Side-chain swaps in a nanobody against PhoP

How can one binder cover exposed hydrophobic side chains and also accommodate the carboxylates beside them, which are costly to take out of water? That is the problem posed by this site on PhoP, the bacterial alkaline phosphatase synthesis transcriptional regulatory protein.

Target sequence: MAEGDRRKIRIVCIEDDPDMIDLIRLIVTRRGYELVGWATGGVEGIEVIRREKPDLVLLDLMMPDIDGWEVYQQMKADPELRNIPVIVVTARAQHVDRILGLHIARVDDYLTKPFGPSELIASIERVMGRSTPAESGQEQA

Starting nanobody (VHH): QLQLVESGGGLVQAGGSMRLSCAASRNIELFFLGWHRQAPGKQRELVAKILFDDTKYADSVKGRFTISRDNTKNTVYLQMNSLKVEDTAVYYCAALEFGQTGRYWGQGTQVTVSS

Predicted starting complex, target first:
Amino acid sequence: MAEGDRRKIRIVCIEDDPDMIDLIRLIVTRRGYELVGWATGGVEGIEVIRREKPDLVLLDLMMPDIDGWEVYQQMKADPELRNIPVIVVTARAQHVDRILGLHIARVDDYLTKPFGPSELIASIERVMGRSTPAESGQEQA
Amino acid sequence: QLQLVESGGGLVQAGGSMRLSCAASRNIELFFLGWHRQAPGKQRELVAKILFDDTKYADSVKGRFTISRDNTKNTVYLQMNSLKVEDTAVYYCAALEFGQTGRYWGQGTQVTVSS
Repeated sequence: MAEGDRRKIRIVCIEDDPDMIDLIRLIVTRRGYELVGWATGGVEGIEVIRREKPDLVLLDLMMPDIDGWEVYQQMKADPELRNIPVIVVTARAQHVDRILGLHIARVDDYLTKPFGPSELIASIERVMGRSTPAESGQEQA
Repeated sequence: QLQLVESGGGLVQAGGSMRLSCAASRNIELFFLGWHRQAPGKQRELVAKILFDDTKYADSVKGRFTISRDNTKNTVYLQMNSLKVEDTAVYYCAALEFGQTGRYWGQGTQVTVSS
């Protein structure tokens, strides 16, 4: 393993429940990722994203101050942020919401609550190209 | 579905001690767990919460109450010492599961502290 390959993936999480943020931090940290920023609202969330310039954003659409789609639009309007992958993680599970997210807004993945830790990790790995580790050495054990 | 059942409440004299238990219907290892209380005419308030080894307490109970968990018994505890009349309330167990929108709540157990 090359030294440069040990760089942690830096994640920002926007989620209105701080206890869920703590659970997410635990799960992603145990898998070698780093939760470098978080916010419980969309206004603070976009500020954190701009400051941290993460490798990945976990974005809940349902927040108390602004719709998560507004955060996403601001990311796409900013040349420094538009290429940062976004996984939507939300209770908004209606068919039209998923179509909007995946096929019109083109978010990188759309994960509906409820979900387990393995589903979150699988989504992150898929989005970040971690199937590259799967491709390179995971002849299924 | 998670079921939570509180027990251990009742009448106690000020200065006394009481231990509340909350039995969960399944494994709680990856849950954020807590105790809340609601006095008559007041809003429900957080008393204590625990995630793995990390605990947090309301200022009004620090040093008197201790939250703990036994994952092998799927049970959360609240040890309450040096009880005061103002601790009188219905105490609720709460659990937040990873990836869920809301918390599971128990039905509550009454704690009454007499002077």

All structures and outcomes here are computed, and none is confirmed by experiment. Numbering runs sequentially along each chain, without an antibody scheme. Every swap is in the nanobody's binding loops, CDR1 to CDR3, and each mutant is made from and compared with the best design so far.

1. What does Phe32→Tyr + Phe98→Leu do to the starting design? Prediction: The mutant binds more tightly and becomes the best design so far. In CDR1, Tyr32 keeps the ring's contacts with target Asp19, Asp22 and Leu23, adding a hydroxyl that may suit those acids. In CDR3, Leu98 still meets target Ile24, Phe115, Pro117 and Leu120 but gives up Leu23, Ile27 and Gly116. Neither swap can be credited alone.

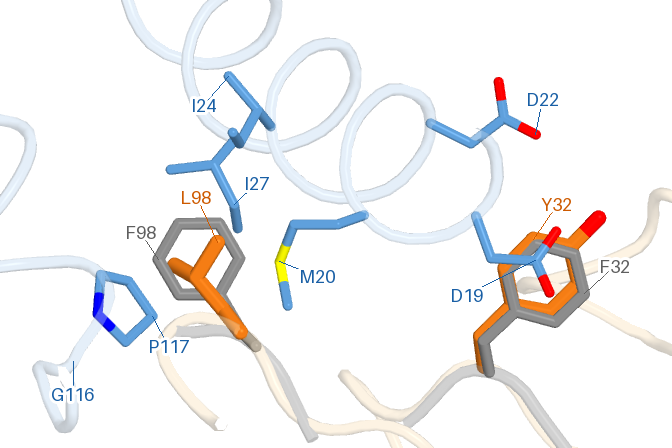
Phe32→Tyr + Phe98→Leu near target Asp19, Asp22, Ile24 and Pro117, with old side chains gray, new ones orange and target residues blue. Throughout, dashed lines are the polar contacts of just the one model drawn; the text follows the consensus of the predictions, so the two can differ.

2. How does Leu96→Phe + Arg103→Asn fare? Prediction: Binding is expected to be far weaker. In CDR3, Leu96 lies against target Asp19, Met20 and Leu23, while Arg103 forms salt bridges with target Asp17 and Asp19. The mutant cannot be placed reliably. A neutral amide cannot replace that charge pairing, and the larger ring may crowd the interface.

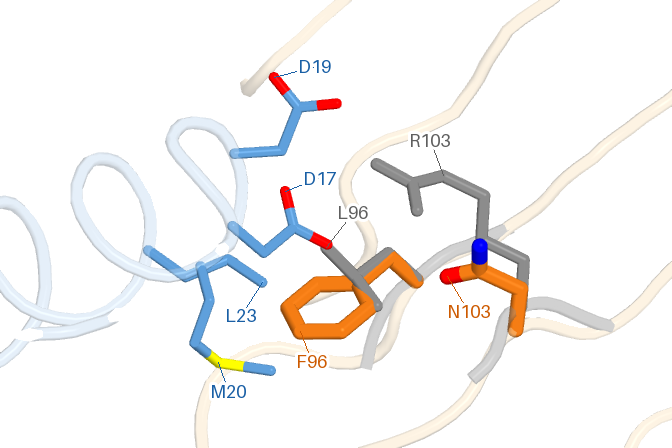
Leu96→Phe + Arg103→Asn overlaid on the earlier pose, with target Asp17, Asp19, Met20 and Leu23.

3. What follows from Lys49→Asp + Gln100→Glu? Prediction: This pair is predicted to bind much more weakly. Before the swaps, Lys49 in CDR2 pairs with target Asp19, and Gln100 in CDR3 grazes target Met20, Lys113 and Pro114. No dependable complex emerges afterward, plausibly because Asp49 turns an attraction into a repulsion, though Glu100 may contribute.

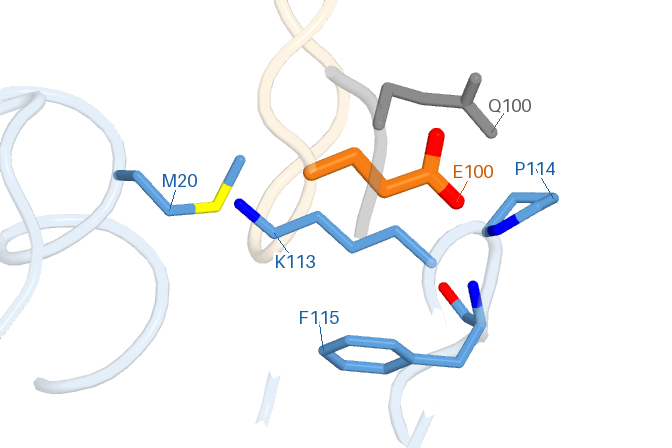
Gln100→Glu overlaid on the earlier pose, with target Met20, Lys113, Pro114 and Phe115.

4. What about Leu30→Tyr + Arg103→Lys? Prediction: The modelled mutant binds more weakly. Tyr30 in CDR1 keeps target Ile27 and adds Pro117, but Lys103 pairs only with target Asp19, dropping Asp17. Arginine's broad charged group may be better at spanning both. Among other shifts, binder Tyr32 and Lys56 gain polar bonds to target Asp22, while binder Gly99 loses its backbone hydrogen bond to target Phe115.

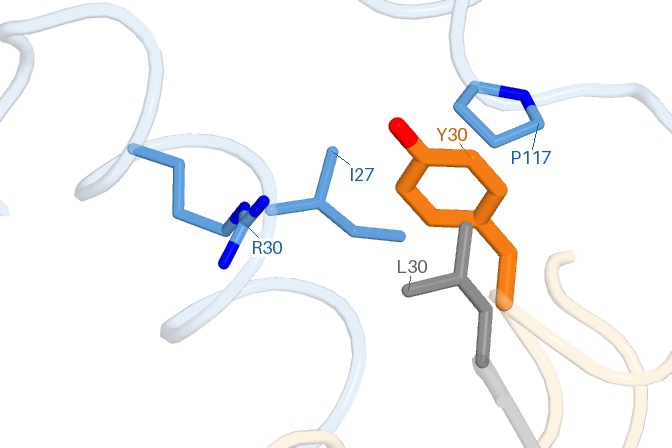
Leu30→Tyr with target Ile27, Arg30 and Pro117.

5. Where does Tyr32→His + Glu97→Val lead? Prediction: Computed binding is about the same, and the swaps are not kept. His32 retains target Asp19 but loses Asp22 and Leu23, and binder Thr101 leaves target Lys113. Val97 in CDR3, like the glutamate, only brushes target Met20 and Leu23. Both positions seem to allow some variation, unless opposing effects cancel.

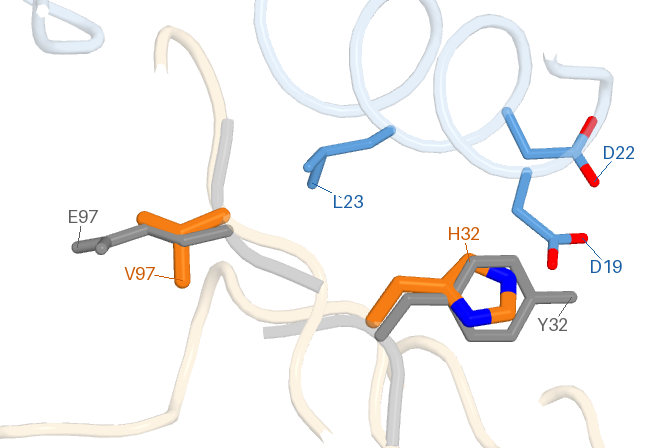
Tyr32→His + Glu97→Val with target Asp19, Asp22 and Leu23.

6. What happens with Glu97→His + Arg103→Ser? Prediction: The nanobody is expected to bind far more weakly. Its placement becomes uncertain, so only the old contacts offer clues. Glu97 hardly engages the target, whereas Arg103 pairs with target Asp17 and Asp19. Short, uncharged serine is therefore the likelier cause, although it is not tested alone.

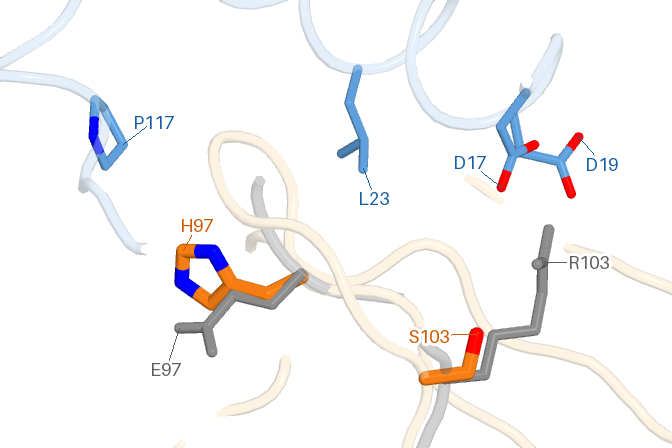
Glu97→His + Arg103→Ser overlaid on the earlier pose, with target Asp17, Asp19, Leu23 and Pro117.

7. How does Leu30→Asn + Gln100→Gly compare? Prediction: Much weaker binding is computed. Leu30 rests on target Ile27, but Asn30 finds no lasting partner; Gly100 keeps glutamine's faint contacts. The interface also shifts: target Leu26 trades binder Phe52 for Asp54, and binder Leu98 trades target Ile24 for Gly116. Lost hydrophobic cover, a more flexible CDR3 or both could be responsible.

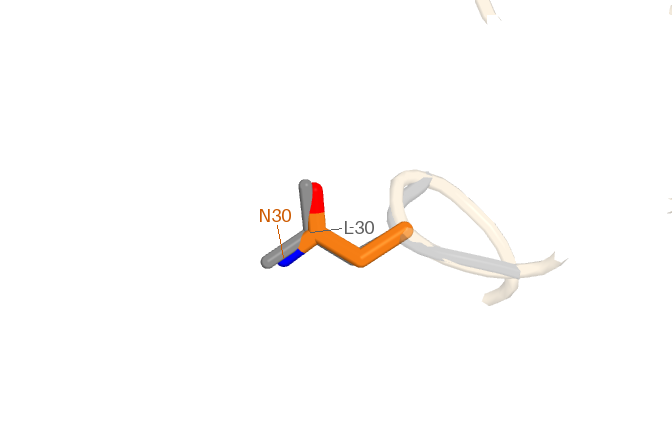
Leu30→Asn with the old binder overlaid on the new pose and no target residue near enough to draw.

8. What is the effect of Phe31→Ser + Asp54→Lys? Prediction: This mutant is predicted to bind more tightly, and both swaps carry forward. Phe31 in CDR1 only skims target Leu23, and Ser31 makes no steady contact, nor does either residue at position 54 in CDR2. Contacts do not explain the gain, though a more positive binder might suit the acidic site at a distance.

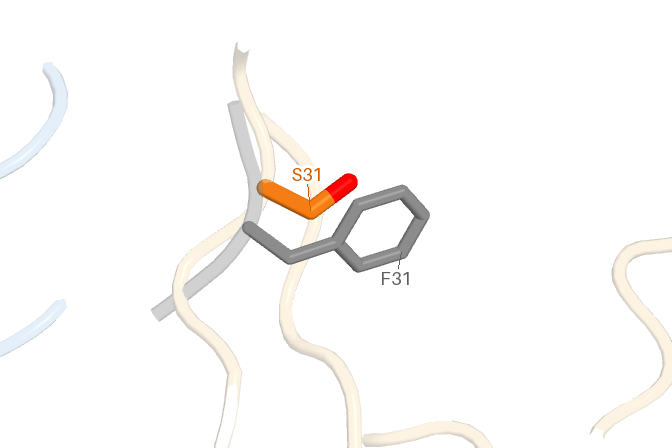
Phe31→Ser, with no target residue near enough to draw.

9. What comes of Leu51→Phe + Gly99→Ser? Prediction: Modelled binding weakens sharply. Leu51 in CDR2 fits against target Asp22, Leu23 and Leu26, and Gly99 in CDR3 shares a backbone hydrogen bond with target Phe115. The mutant has no trustworthy pose. A ring may fit poorly against the helix, or serine may disturb a backbone shape that glycine permits.

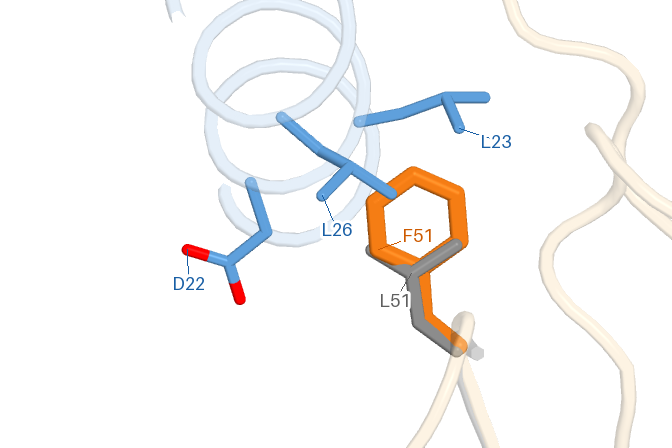
Leu51→Phe overlaid on the earlier pose, with target Asp22, Leu23 and Leu26.

10. How does the design respond to Leu30→Ile + Leu96→Ile? Prediction: It is expected to bind much more weakly. In the best design so far, Leu30 touches target Pro117, and Leu96 meets target Asp19 and Met20. Neither isoleucine can be located with confidence. Since size and hydrophobicity hardly change, branching closer to the backbone may be the problem at one or both positions.

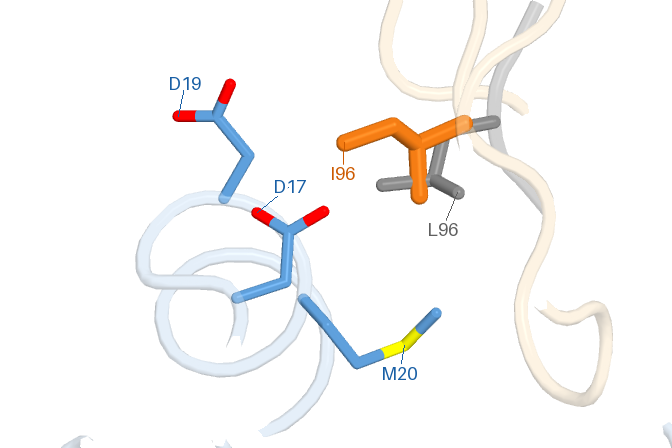
Leu96→Ile with target Asp17, Asp19 and Met20.

11. What does Leu98→Phe do alone? Prediction: The mutant binds about as tightly in the model, so leucine stays. Leu98 now contacts target Ile24, Ile27, Phe115, Pro117 and Leu120, and phenylalanine adds target Leu23 and Gly116. This hydrophobic patch apparently accepts either side chain, with no evident reward for wider contact.

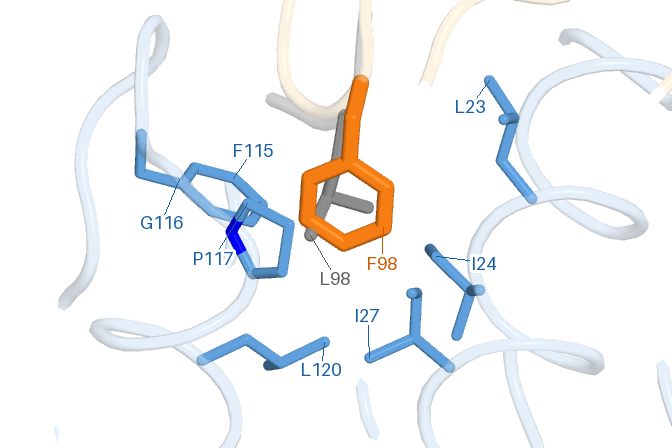
Leu98→Phe with target Leu23, Ile24, Ile27, Phe115, Pro117 and Leu120.

12. What results from Tyr32→Lys + Leu51→Ile? Prediction: Far weaker binding is expected. Tyr32 lies on target Asp19 and Asp22, and Leu51 on target Asp22, Leu23 and Leu26; the mutant's contacts are uncertain. Lysine might seem suited to those acids, but losing the ring or rebranching the leucine may outweigh any attraction.

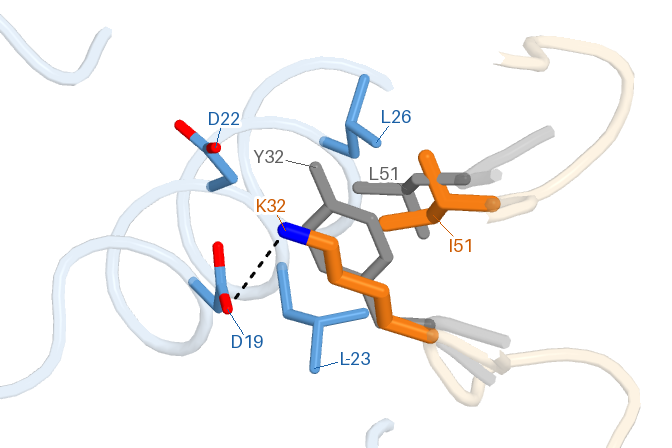
Tyr32→Lys + Leu51→Ile with target Asp19, Asp22, Leu23 and Leu26.

13. How does Lys49→His + Gln100→Leu turn out? Prediction: The pair is computed to bind much more weakly. Lys49 forms a salt bridge with target Asp19, while Gln100 lightly meets target Met20, Lys113 and Pro114. No reliable arrangement is found for the mutant. Histidine, shorter and mostly neutral, probably cannot sustain the bridge, and Leu100 may add its own cost.

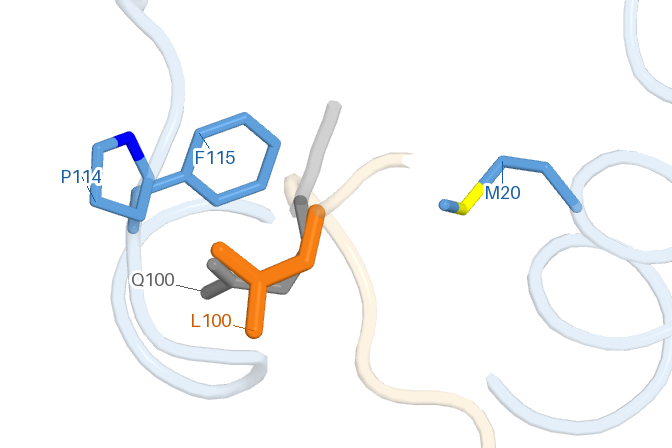
Gln100→Leu with target Met20, Pro114 and Phe115.

14. What does Phe52→Gln do alone? Prediction: The mutant is predicted to bind more tightly and becomes the best design so far. Gln52 in CDR2 rests on target Leu26, as the ring does. Elsewhere, binder Leu30 gains contact with target Ile27, and binder Lys49 settles against target Asp19. A slimmer, polar side chain here may let the neighbouring residues seat better.

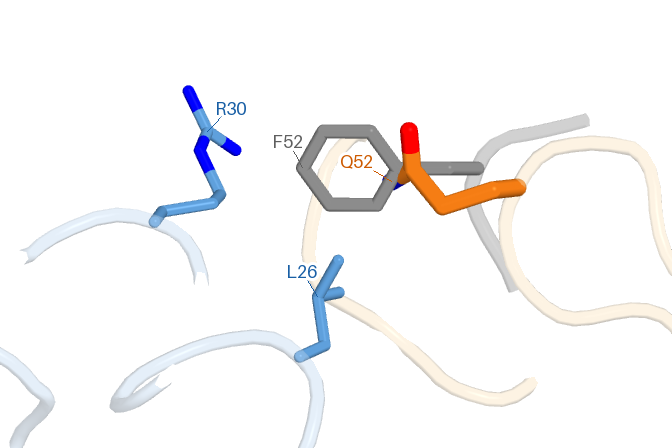
Phe52→Gln with target Leu26 and Arg30.

15. What about Gln52→Glu + Leu96→Asn? Prediction: The design binds more weakly in the model. Glu52 keeps target Leu26 and gains a salt bridge to target Arg30. Asn96, however, only grazes target Asp19, Met20 and Leu23, where leucine fits closely, and binder Arg103 loses its bridge to target Asp17. Looser packing around position 96 may outweigh the new charge pair.

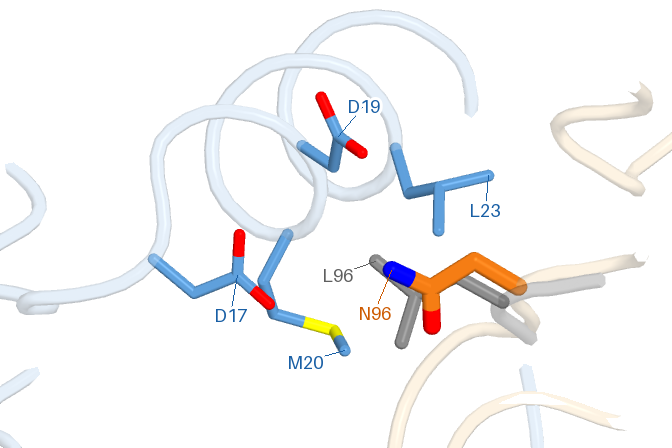
Leu96→Asn with target Asp17, Asp19, Met20 and Leu23.

16. Where does Tyr32→Arg + Leu51→Gln lead? Prediction: Computed binding is far weaker. Tyr32 and Leu51 together cover target Asp19, Asp22, Leu23 and Leu26, and their replacements yield no convincing complex. Flexible polar side chains may be poor cover for the target's leucines, even with acids nearby.

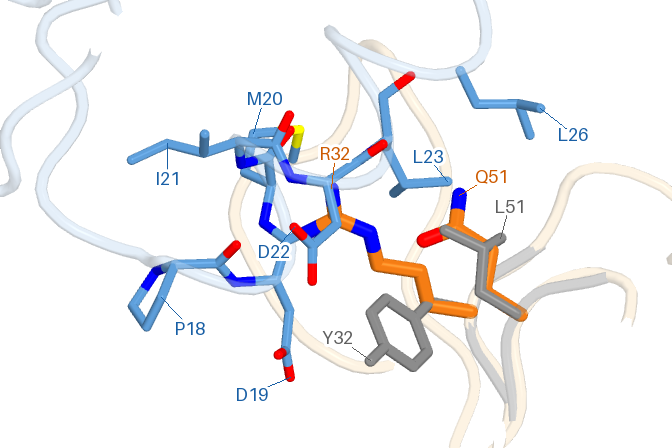
Tyr32→Arg + Leu51→Gln overlaid on the earlier pose, with target Asp19, Asp22, Leu23 and Leu26.

17. How does Tyr32→Asn + Leu51→Lys fare? Prediction: It is expected to bind much more weakly. Tyr32 and Leu51 both contact target Asp22 and Leu23, but where the new residues sit is unclear. Losing the ring and bringing a charge toward target Leu23 and Leu26 could each be costly.

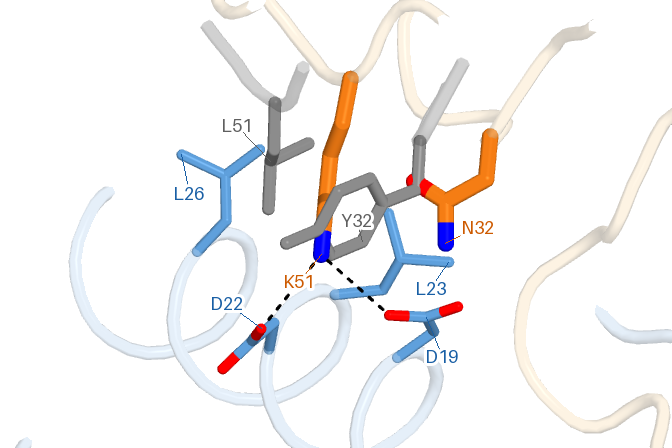
Tyr32→Asn + Leu51→Lys with target Asp19, Asp22, Leu23 and Leu26.

18. What happens with Lys49→His + Thr101→Asp? Prediction: Modelled binding is weaker. His49 scarcely reaches target Asp19, and the salt bridge disappears. In CDR3, Asp101 gives up threonine's contact with target Lys113 and just brushes target Ala91, while binder Leu98 loses target Leu23. The missing bridge is a plausible cause, consistent with the other Lys49 swaps, though the added acid may also matter.

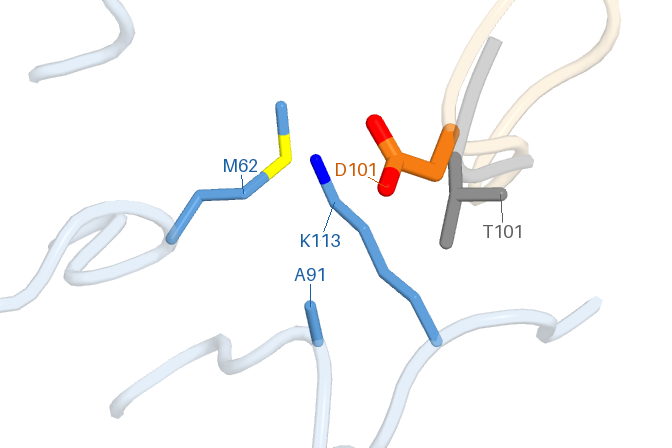
Thr101→Asp with target Met62, Ala91 and Lys113.

The best design overall is mutant 14, which carries Phe31→Ser + Phe32→Tyr + Phe52→Gln + Asp54→Lys + Phe98→Leu. It is predicted to bind far more tightly than the start, with a confidently modelled interface.

Final sequence: QLQLVESGGGLVQAGGSMRLSCAASRNIELSYLGWHRQAPGKQRELVAKILQDKTKYADSVKGRFTISRDNTKNTVYLQMNSLKVEDTAVYYCAALELGQTGRYWGQGTQVTVSS

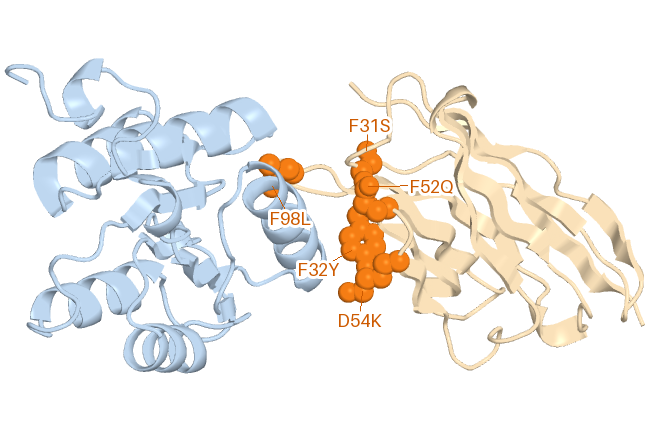
The whole final complex, with the target pale blue, the binder pale orange and side chains that differ from the start as orange spheres.

What does this target want from a binder? At its acids, the predictions favor long, positive side chains: binder Lys49 for target Asp19, and binder Arg103 for target Asp17 and Asp19 together. At the hydrophobic patch around target Ile24, Phe115, Pro117 and Leu120, they favor leucine or phenylalanine at binder position 98, with Gly99 beside it bonding to the target backbone.

Along the target helix from Asp19 to Ile27, they favor binder Leu30, Leu51 and Leu96, a ring such as tyrosine at 32, and glutamine over phenylalanine at 52. Binder Ser31 and Lys54 are favored as a pair despite making no steady contact.

The predictions argue against removing the positive charge at 49 or 103, or making the helix-facing leucines polar, aromatic or differently branched. Most of these warnings rest on paired swaps, so the blame for any single position remains an inference.